# Shaping a minibinder against an acyl carrier protein dehydratase

The target is a 3-hydroxymyristoyl/3-hydroxydecanoyl-(acyl carrier protein) dehydratase from Bacteroidota, and the binder has 77 residues.

Target: MENRLPTSDPQFVESLIPQRFPFVMVSSIAEYSESHLVSGFEIREENLFVVDGIFQASGLVEHQAQSVALHTGYKFYLLGKEAPTGYIGAIKTFEAFALPKTGDRLKSEISIINEMMGVTLVDVVTTINDKVIARSQMKTVIM

Starting binder: MLKVIDGEIKLIWENDDERLYFVRLFVKDDDGKYEEYFAKVSENKKNKDLIVASSQNISEELLEELKKIVEELLKKQ

Folding the sequences together gives this model.
Amino acid sequence: MENRLPTSDPQFVESLIPQRFPFVMVSSIAEYSESHLVSGFEIREENLFVVDGIFQASGLVEHQAQSVALHTGYKFYLLGKEAPTGYIGAIKTFEAFALPKTGDRLKSEISIINEMMGVTLVDVVTTINDKVIARSQMKTVIM
Amino acid sequence: MLKVIDGEIKLIWENDDERLYFVRLFVKDDDGKYEEYFAKVSENKKNKDLIVASSQNISEELLEELKKIVEELLKKQ
């Protein structure tokens, strides 16, 4: 399949992950490589994880997890294949240094550190205006 | 009804308003099949309500069952 990046087409982005409205916490993909992906997401007032204008850390974790899923989804899109079933098997670490506000735009950088026997170790760094606000390490499992 | 064989709850982060957990459950269903579930769980500190999300493709009914299991495990803390 041809490269479609960068993209913010909701239909295409949502086709790469299993979550559906109102649980979609990614809205764009800027970059992809075998070991890397850059995602984006705009925080809207009506988002499920927004409380009094503040996007909660549970929403940040979900955004990061879905950004990891985007890497697998886009990889298989490029191959012209259906993505295998996958899930987050562990969150090794998670840190939030600030919580986003309504109107903020998240940028997340996904780095694949290691893959072995269907288990992938991934680093995630989330920024707003180039300031790091959260980071995590996660393990994904592909069935 | 799921029977819990093994369960791990890891607190991954908290602030004044919520606690976030990552949960692994190893269970046996009524048919005798073993299943493993992973969930992200948010606990509201004021009212103790839980929000349970899974990246696995599971039904809403099963998510509600997992939520009840997590509630019981947290009470034993």
């Amino acid at each position: 399949m041809e490269n479609r990046l960068p993209t913010s087409d909701p239909q295409f982005v949502e086709s790469l992950i299993p979550q559906r409205f109102p649980f979609v916490m990614v809205s764009s993909i800027a970059e992809y490589s075998e070991s890397h992906l850059v995602s984006g997401f705009e925080i809207r007032e009506e988002n499920l994880f927004v409380v009094d204008g503040i996007f909660q850390a549970s929403g940040l974790v979900e955004h990061q997890a879905q950004s990891v899923a985007l890497h697998t989804g886009y990889k298989f899109y490029l191959l012209g294949k259906e993505a295998p079933t996958g899930y987050i098997g562990a969150i090794k670490t998670f840190e939030a240094f600030a919580l986003p506000k309504t109107g903020d735009r998240l940028k997340s950088e996904i780095s694949i550190i290691n893959e072995m026997m269907g288990v992938t170790l991934v680093d995630v760094v989330t920024t707003i205006n180039d300031k790091v606000i959260a980071r995590s390490q996660m393990k994904t499992v592909i069935m | 009804m799921l029977k819990v064989i093994d369960g791990e709850i890891k607190l991954i982060w908290e602030n004044d308003d919520e606690r976030l957990y990552f949960v692994r459950l190893f269970v046996k269903d009524d048919d005798g099949k073993y299943e493993e579930y992973f969930a992200k769980v948010s606990e509201n500190k004021k009212n103790k309500d839980l929000i349970v999300a899974s990246s696995q493709n599971i039904s809403e009914e099963l998510l509600e069952e997992l939520k009840k299991i997590v509630e019981e495990l947290l009470k034993k803390q």

The site combines a strand (target G86 to I91), a helical stretch (target A57 to A65) and nearby loops. The binder meets it mainly with its own strands. All structures and binding changes here are computational predictions, not observations.

Each mutant is compared with the parent, the best design so far. Target residues are labelled as such; all others belong to the binder.

## 1. W13Y and F22H

W13 rests on target A57, F94 and A96, and F22 covers target I88 to I91. Modelling places this mutant below the parent. Both new rings keep those contacts, and H22 adds a hydrogen bond to the target I88 backbone. However, K10 and S55 each lose a backbone bond, which may outweigh the gain.

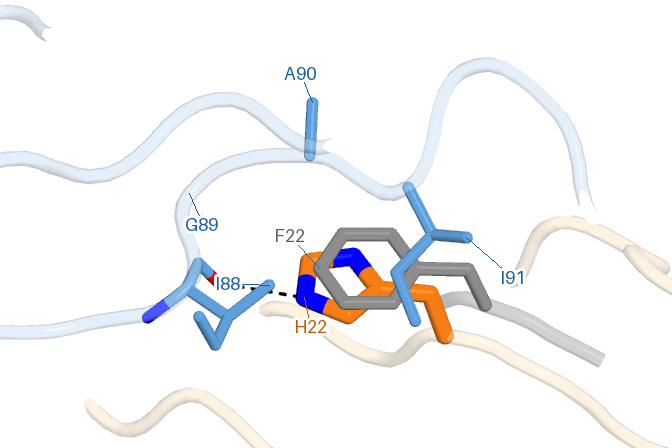
F22H beside target I88 to I91, with the old side chain gray, the new one orange and target residues blue. The close-ups each come from a single predicted structure, whose polar contacts are dashed; the description keeps to bonds found in a majority of the models.

## 2. W13Y and E36I

W13 lies against target A57, F94 and A96, while E36 makes no lasting contact. Together, the swaps are predicted to impair binding severely. Y13 keeps its partners, I36 finds none, and K10 loses its bond to target I91. These changes hardly explain so large a drop.

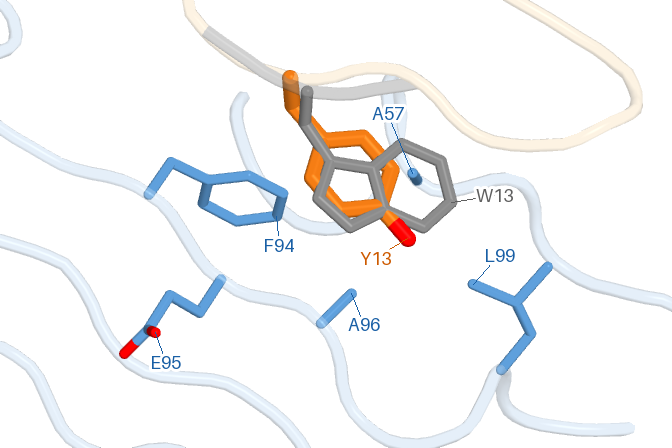
W13Y with target A57, F94 and A96.

## 3. D17S and Q56N

D17 only grazes target Q56, and binder Q56 leans on target Y87. Under these swaps, the computed interface becomes much weaker. The shorter N56 no longer reaches the tyrosine, and K10 loses both its bonds to the target backbone. Either loss could loosen the hold on the target strand.

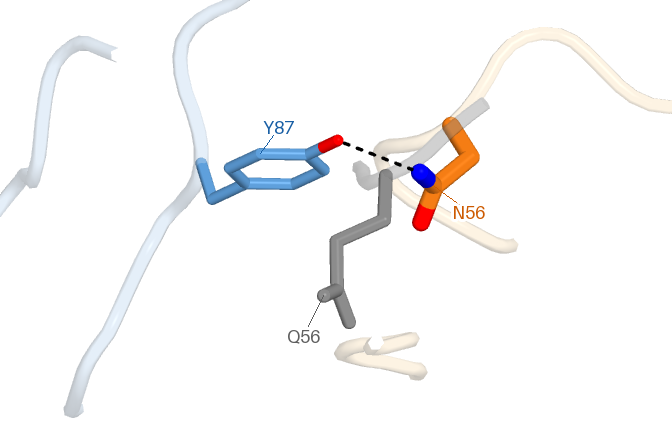
Q56N near target Y87.

## 4. W13F and Q56E

W13 contacts target A57, F94 and A96, and Q56 contacts target Y87. Modelled in complex, the mutant appears a far weaker binder. F13 preserves the packing, but E56 only brushes target G86 and Y87. A charge may be poorly suited beside this ring, though the smaller F13 could also contribute.

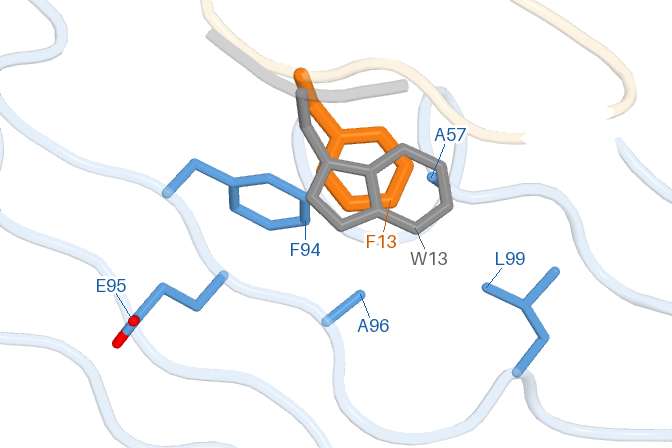
W13F with target A57, F94 and A96.

## 5. K10R and F38W

K10 bonds to the backbone of target I91 and K92, and F38 lies over target Y87 and G89. With these swaps, the binder is expected to hold much less firmly. R10 keeps only the bond to target I91. W38 gains one to target G89, but S55 comes off target Y87, perhaps displaced by the larger ring.

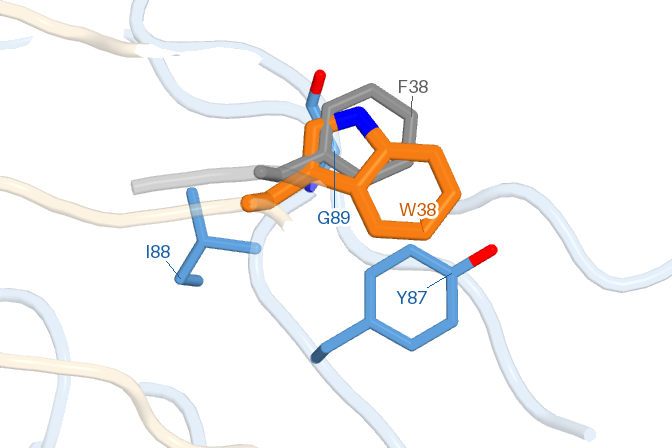
F38W beside target Y87, I88 and G89.

## 6. L20R and S55E

L20 sits against target A57, S58 and F94, while S55 touches target Y87 and bonds to the target I88 backbone. The prediction puts this mutant far below the parent. No reliable binding arrangement emerges. Burying arginine in a largely nonpolar patch is a plausible cause, though E55 may share responsibility.

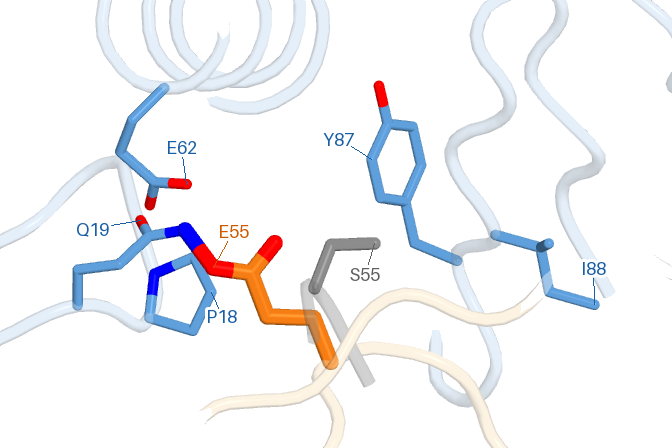
S55E among target P18, Q19, E62, Y87 and I88.

## 7. L20D and F22S

L20 and F22 form a nonpolar surface against target A57, S58, F94 and I88 to I91. Introducing both swaps sharply impairs predicted binding. The model cannot place the binder with confidence. Two small polar side chains probably leave this surface poorly filled, and burying aspartate is costly.

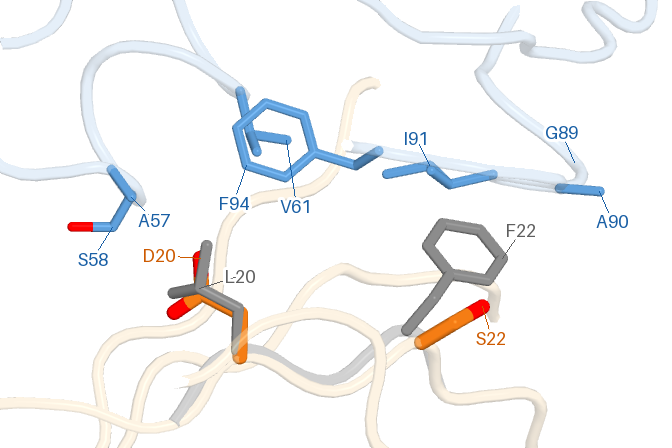
L20D and F22S, laid onto the parent's pose, near target A57, S58, F94 and G89 to I91.

## 8. W13Y and L20V

W13 and L20 both touch target A57 and F94. Under this pair, the modelled interface becomes far weaker. No dependable pose is found. Shrinking two neighbours at once may remove too much packing in this parent, which says little about either swap alone.

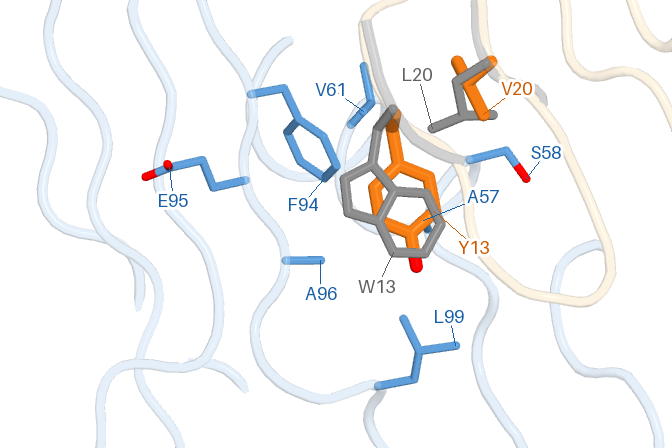
W13Y and L20V, laid onto the parent's pose, near target A57, S58, F94 and A96.

## 9. N15H and K40N

N15 skims target L99, while K40 lies along target V61 and I91 and forms a salt bridge with target E62. In the model, the mutant is a weaker binder. H15 has no stable partner. N40 trades the salt bridge for a hydrogen bond and leaves target I91, while K10 loses both backbone bonds. Length and positive charge probably help at position 40.

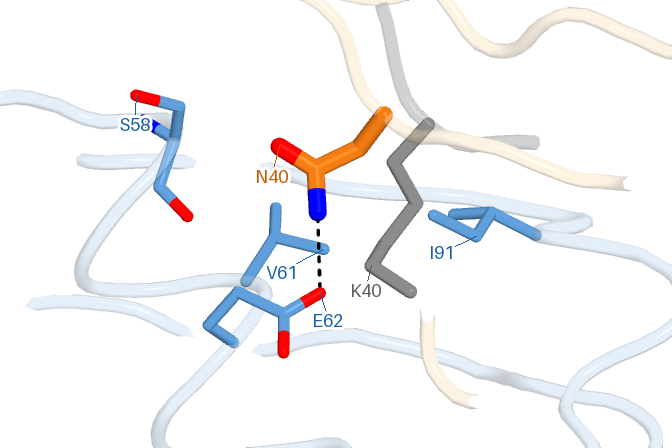
K40N among target S58, V61, E62 and I91.

## 10. F38Y and Q56V

F38 and Q56 both rest on target Y87, and F38 also on target G89. With these swaps, the predicted hold is much looser. Both new residues keep those contacts, and L20 merely shifts from target A57 to V61, so the contacts leave the result unexplained.

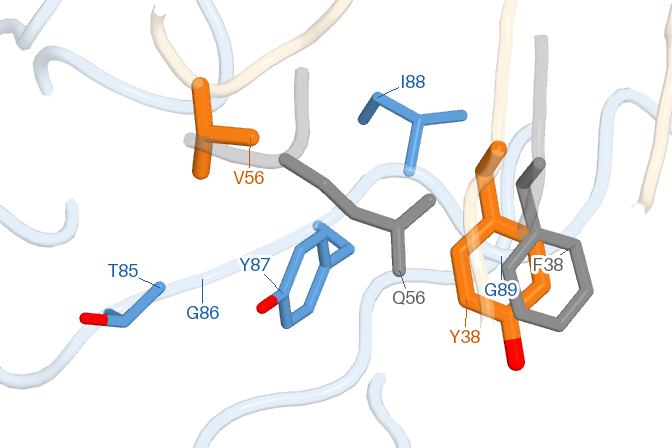
F38Y and Q56V along target T85 to G89.

## 11. W13Y and S55D

W13 covers target A57, F94 and A96, and S55 meets target Y87 and the target I88 backbone. Modelling places this mutant above the parent. Y13 keeps the same partners. D55 retains serine's contacts, packs against target I88 and adds a hydrogen bond to target Q19. These additions seem to outweigh the like charge of nearby target E62, although neither swap is tested alone. Both carry forward.

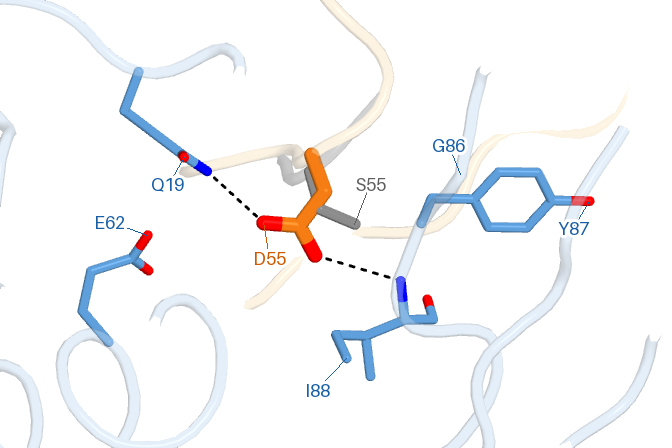
S55D among target Q19, E62, Y87 and I88.

## 12. F38Q and S42N

F38 spans target Y87 and G89, and S42 lightly touches target S58. In the new parent, these swaps greatly impair computed binding. N42 gains a hydrogen bond to target S58, but Q38 leaves target G89 and K10 loses both backbone bonds. A flat ring probably covers the exposed backbone at glycine better than a flexible amide.

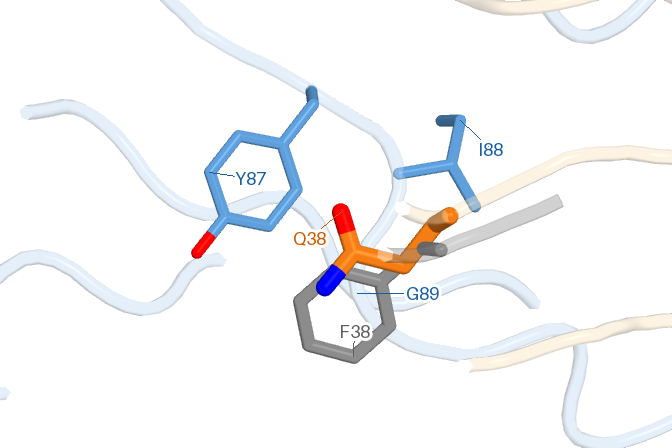
F38Q beside target Y87, I88 and G89.

## 13. N15D and F38V

N15 grazes target A57 and L99, and F38 spans target Y87 and G89. The interface is predicted to become weaker. D15 remains peripheral, and V38 no longer reaches target G89. New hydrogen bonds from R24 to target G89 and from E36 to target Y87 apparently fail to compensate.

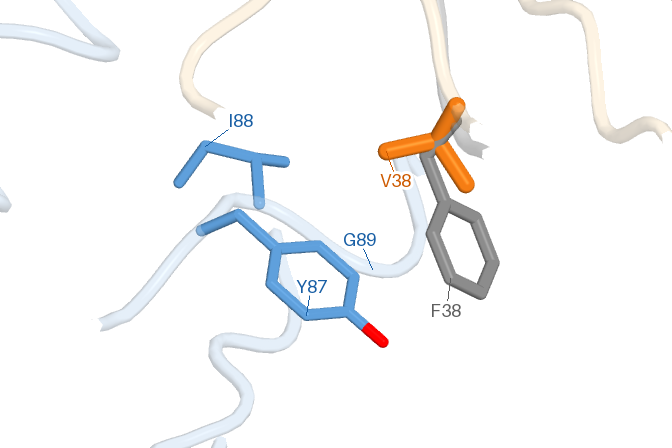
F38V beside target Y87, I88 and G89.

## 14. F22H and S59T

F22 covers target I88 to I91, while S59 has no regular partner. Modelled in complex, the mutant appears a stronger binder. H22 bonds to the target I88 backbone and T59 stays clear of the target. I51 gains target F49 and the S54 backbone bonds to target Q19, although K10 loses both its bonds.

Unlike in mutant 1, H22 here accompanies D55 and position 55 keeps its backbone bond, so histidine's value may depend on its neighbours. Both swaps carry forward.

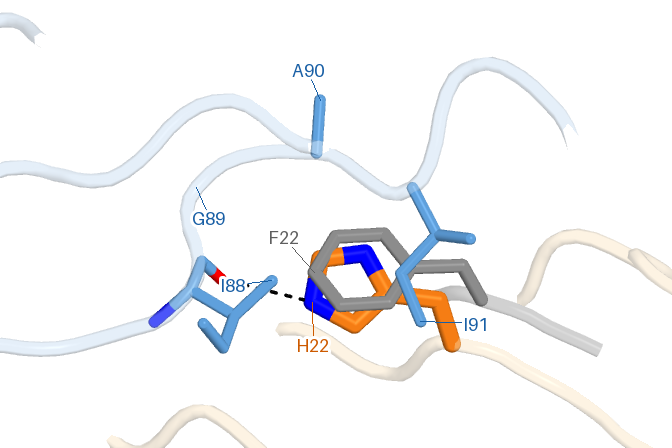
F22H beside target I88 to I91.

## 15. I12V and E18Q

I12 touches target I91, and E18 bonds to the backbone of target A57 and S58 and to that serine's side chain. With these swaps, the binder is expected to hold far less firmly. Its placement becomes uncertain. A carboxylate suits the backbone NH groups at the start of a helix, so neutral glutamine may weaken an anchor, though I12V could contribute.

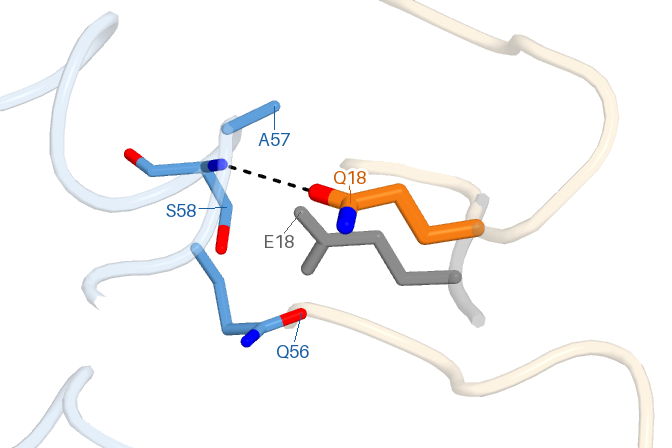
E18Q near target Q56, A57 and S58.

## 16. L20V and A53V

L20 now contacts target S58 and V61, and A53 contacts target F23 and E62. The prediction ranks this mutant above the parent. V20 keeps only target S58, and V53 keeps both partners. I12 gains target V61 and S42 bonds to target S58, while K40 leaves target I91.

Shrinking one residue while enlarging another may let the sheet settle more closely, an option that mutant 8 lacks. Both swaps carry forward.

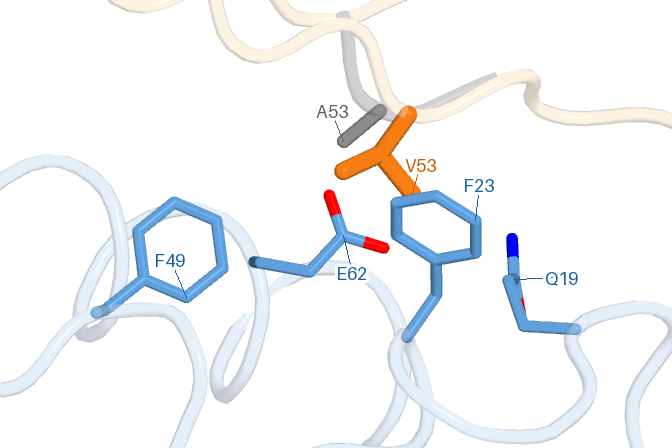
A53V among target Q19, F23, F49 and E62.

## 17. I12V and V52A

I12 rests on target V61 and I91, and V52 just reaches target F23. Introduced together, the swaps severely impair predicted binding. Neither new residue keeps a stable contact, and D55 loses its bond to target I88. Alanine favors strands less than valine does, so A52 may unsettle the approach to the D55 loop.

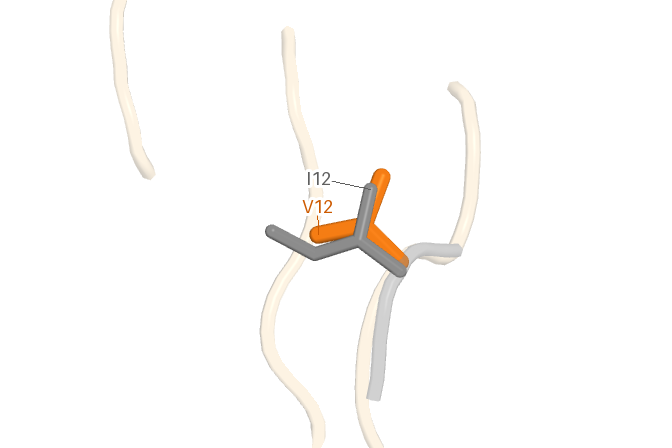
I12V, with the parent laid onto the new pose and no target residue close enough to draw.

## 18. I12V and K40R

I12 contacts target V61 and I91, and K40 pairs with target E62. Under these swaps, the computed interface is about as strong as before. V12 touches target I91 and F94, while R40 keeps the salt bridge and reaches target I91. Valine is thus tolerated here, perhaps with help from arginine. The parent is retained.

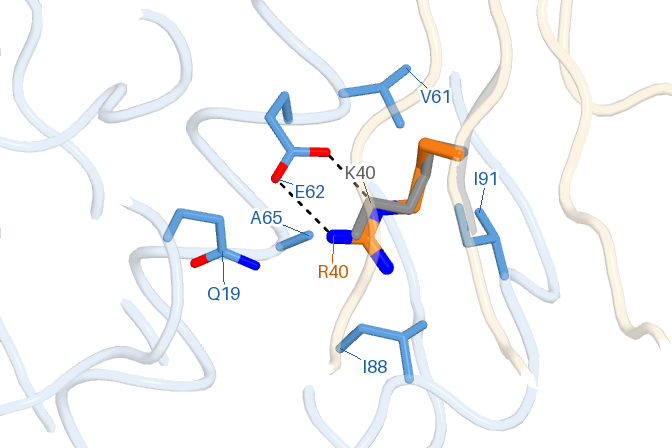
K40R among target V61, E62, A65 and I91.

## What this target wants

The best design is mutant 16, carrying W13Y, L20V, F22H, A53V, S55D and S59T. It is predicted to bind far better than the starting design, with a confidently modelled interface.

Final binder: MLKVIDGEIKLIYENDDERVYHVRLFVKDDDGKYEEYFAKVSENKKNKDLIVVSDQNITEELLEELKKIVEELLKKQ

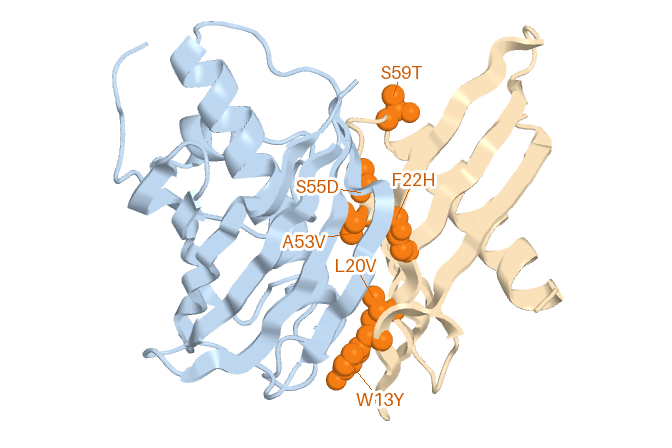
The final complex, with the target pale blue, the binder pale orange and the changed side chains as orange spheres.

Because every mutant pairs two swaps, preferences at single positions remain inferences. Along the target strand, the predictions favor rings and backbone hydrogen bonds: F38 on target Y87, with H22 and D55 both bonding to target I88.

At the target helix, they favor an acid at position 18 for target A57 and S58, and a long positive side chain at 40 for target E62. Nonpolar residues at 12, 20 and 53 and an aromatic ring at 13 supply packing, while I51 and V53 extend the interface onto target F49 and F23.

The predictions argue against charge at 20, replacing F38 or Q56, and trimming two packing residues together. An added hydrogen bond does not ensure a gain, and a swap such as F22H or L20V needs to be judged alongside its neighbours.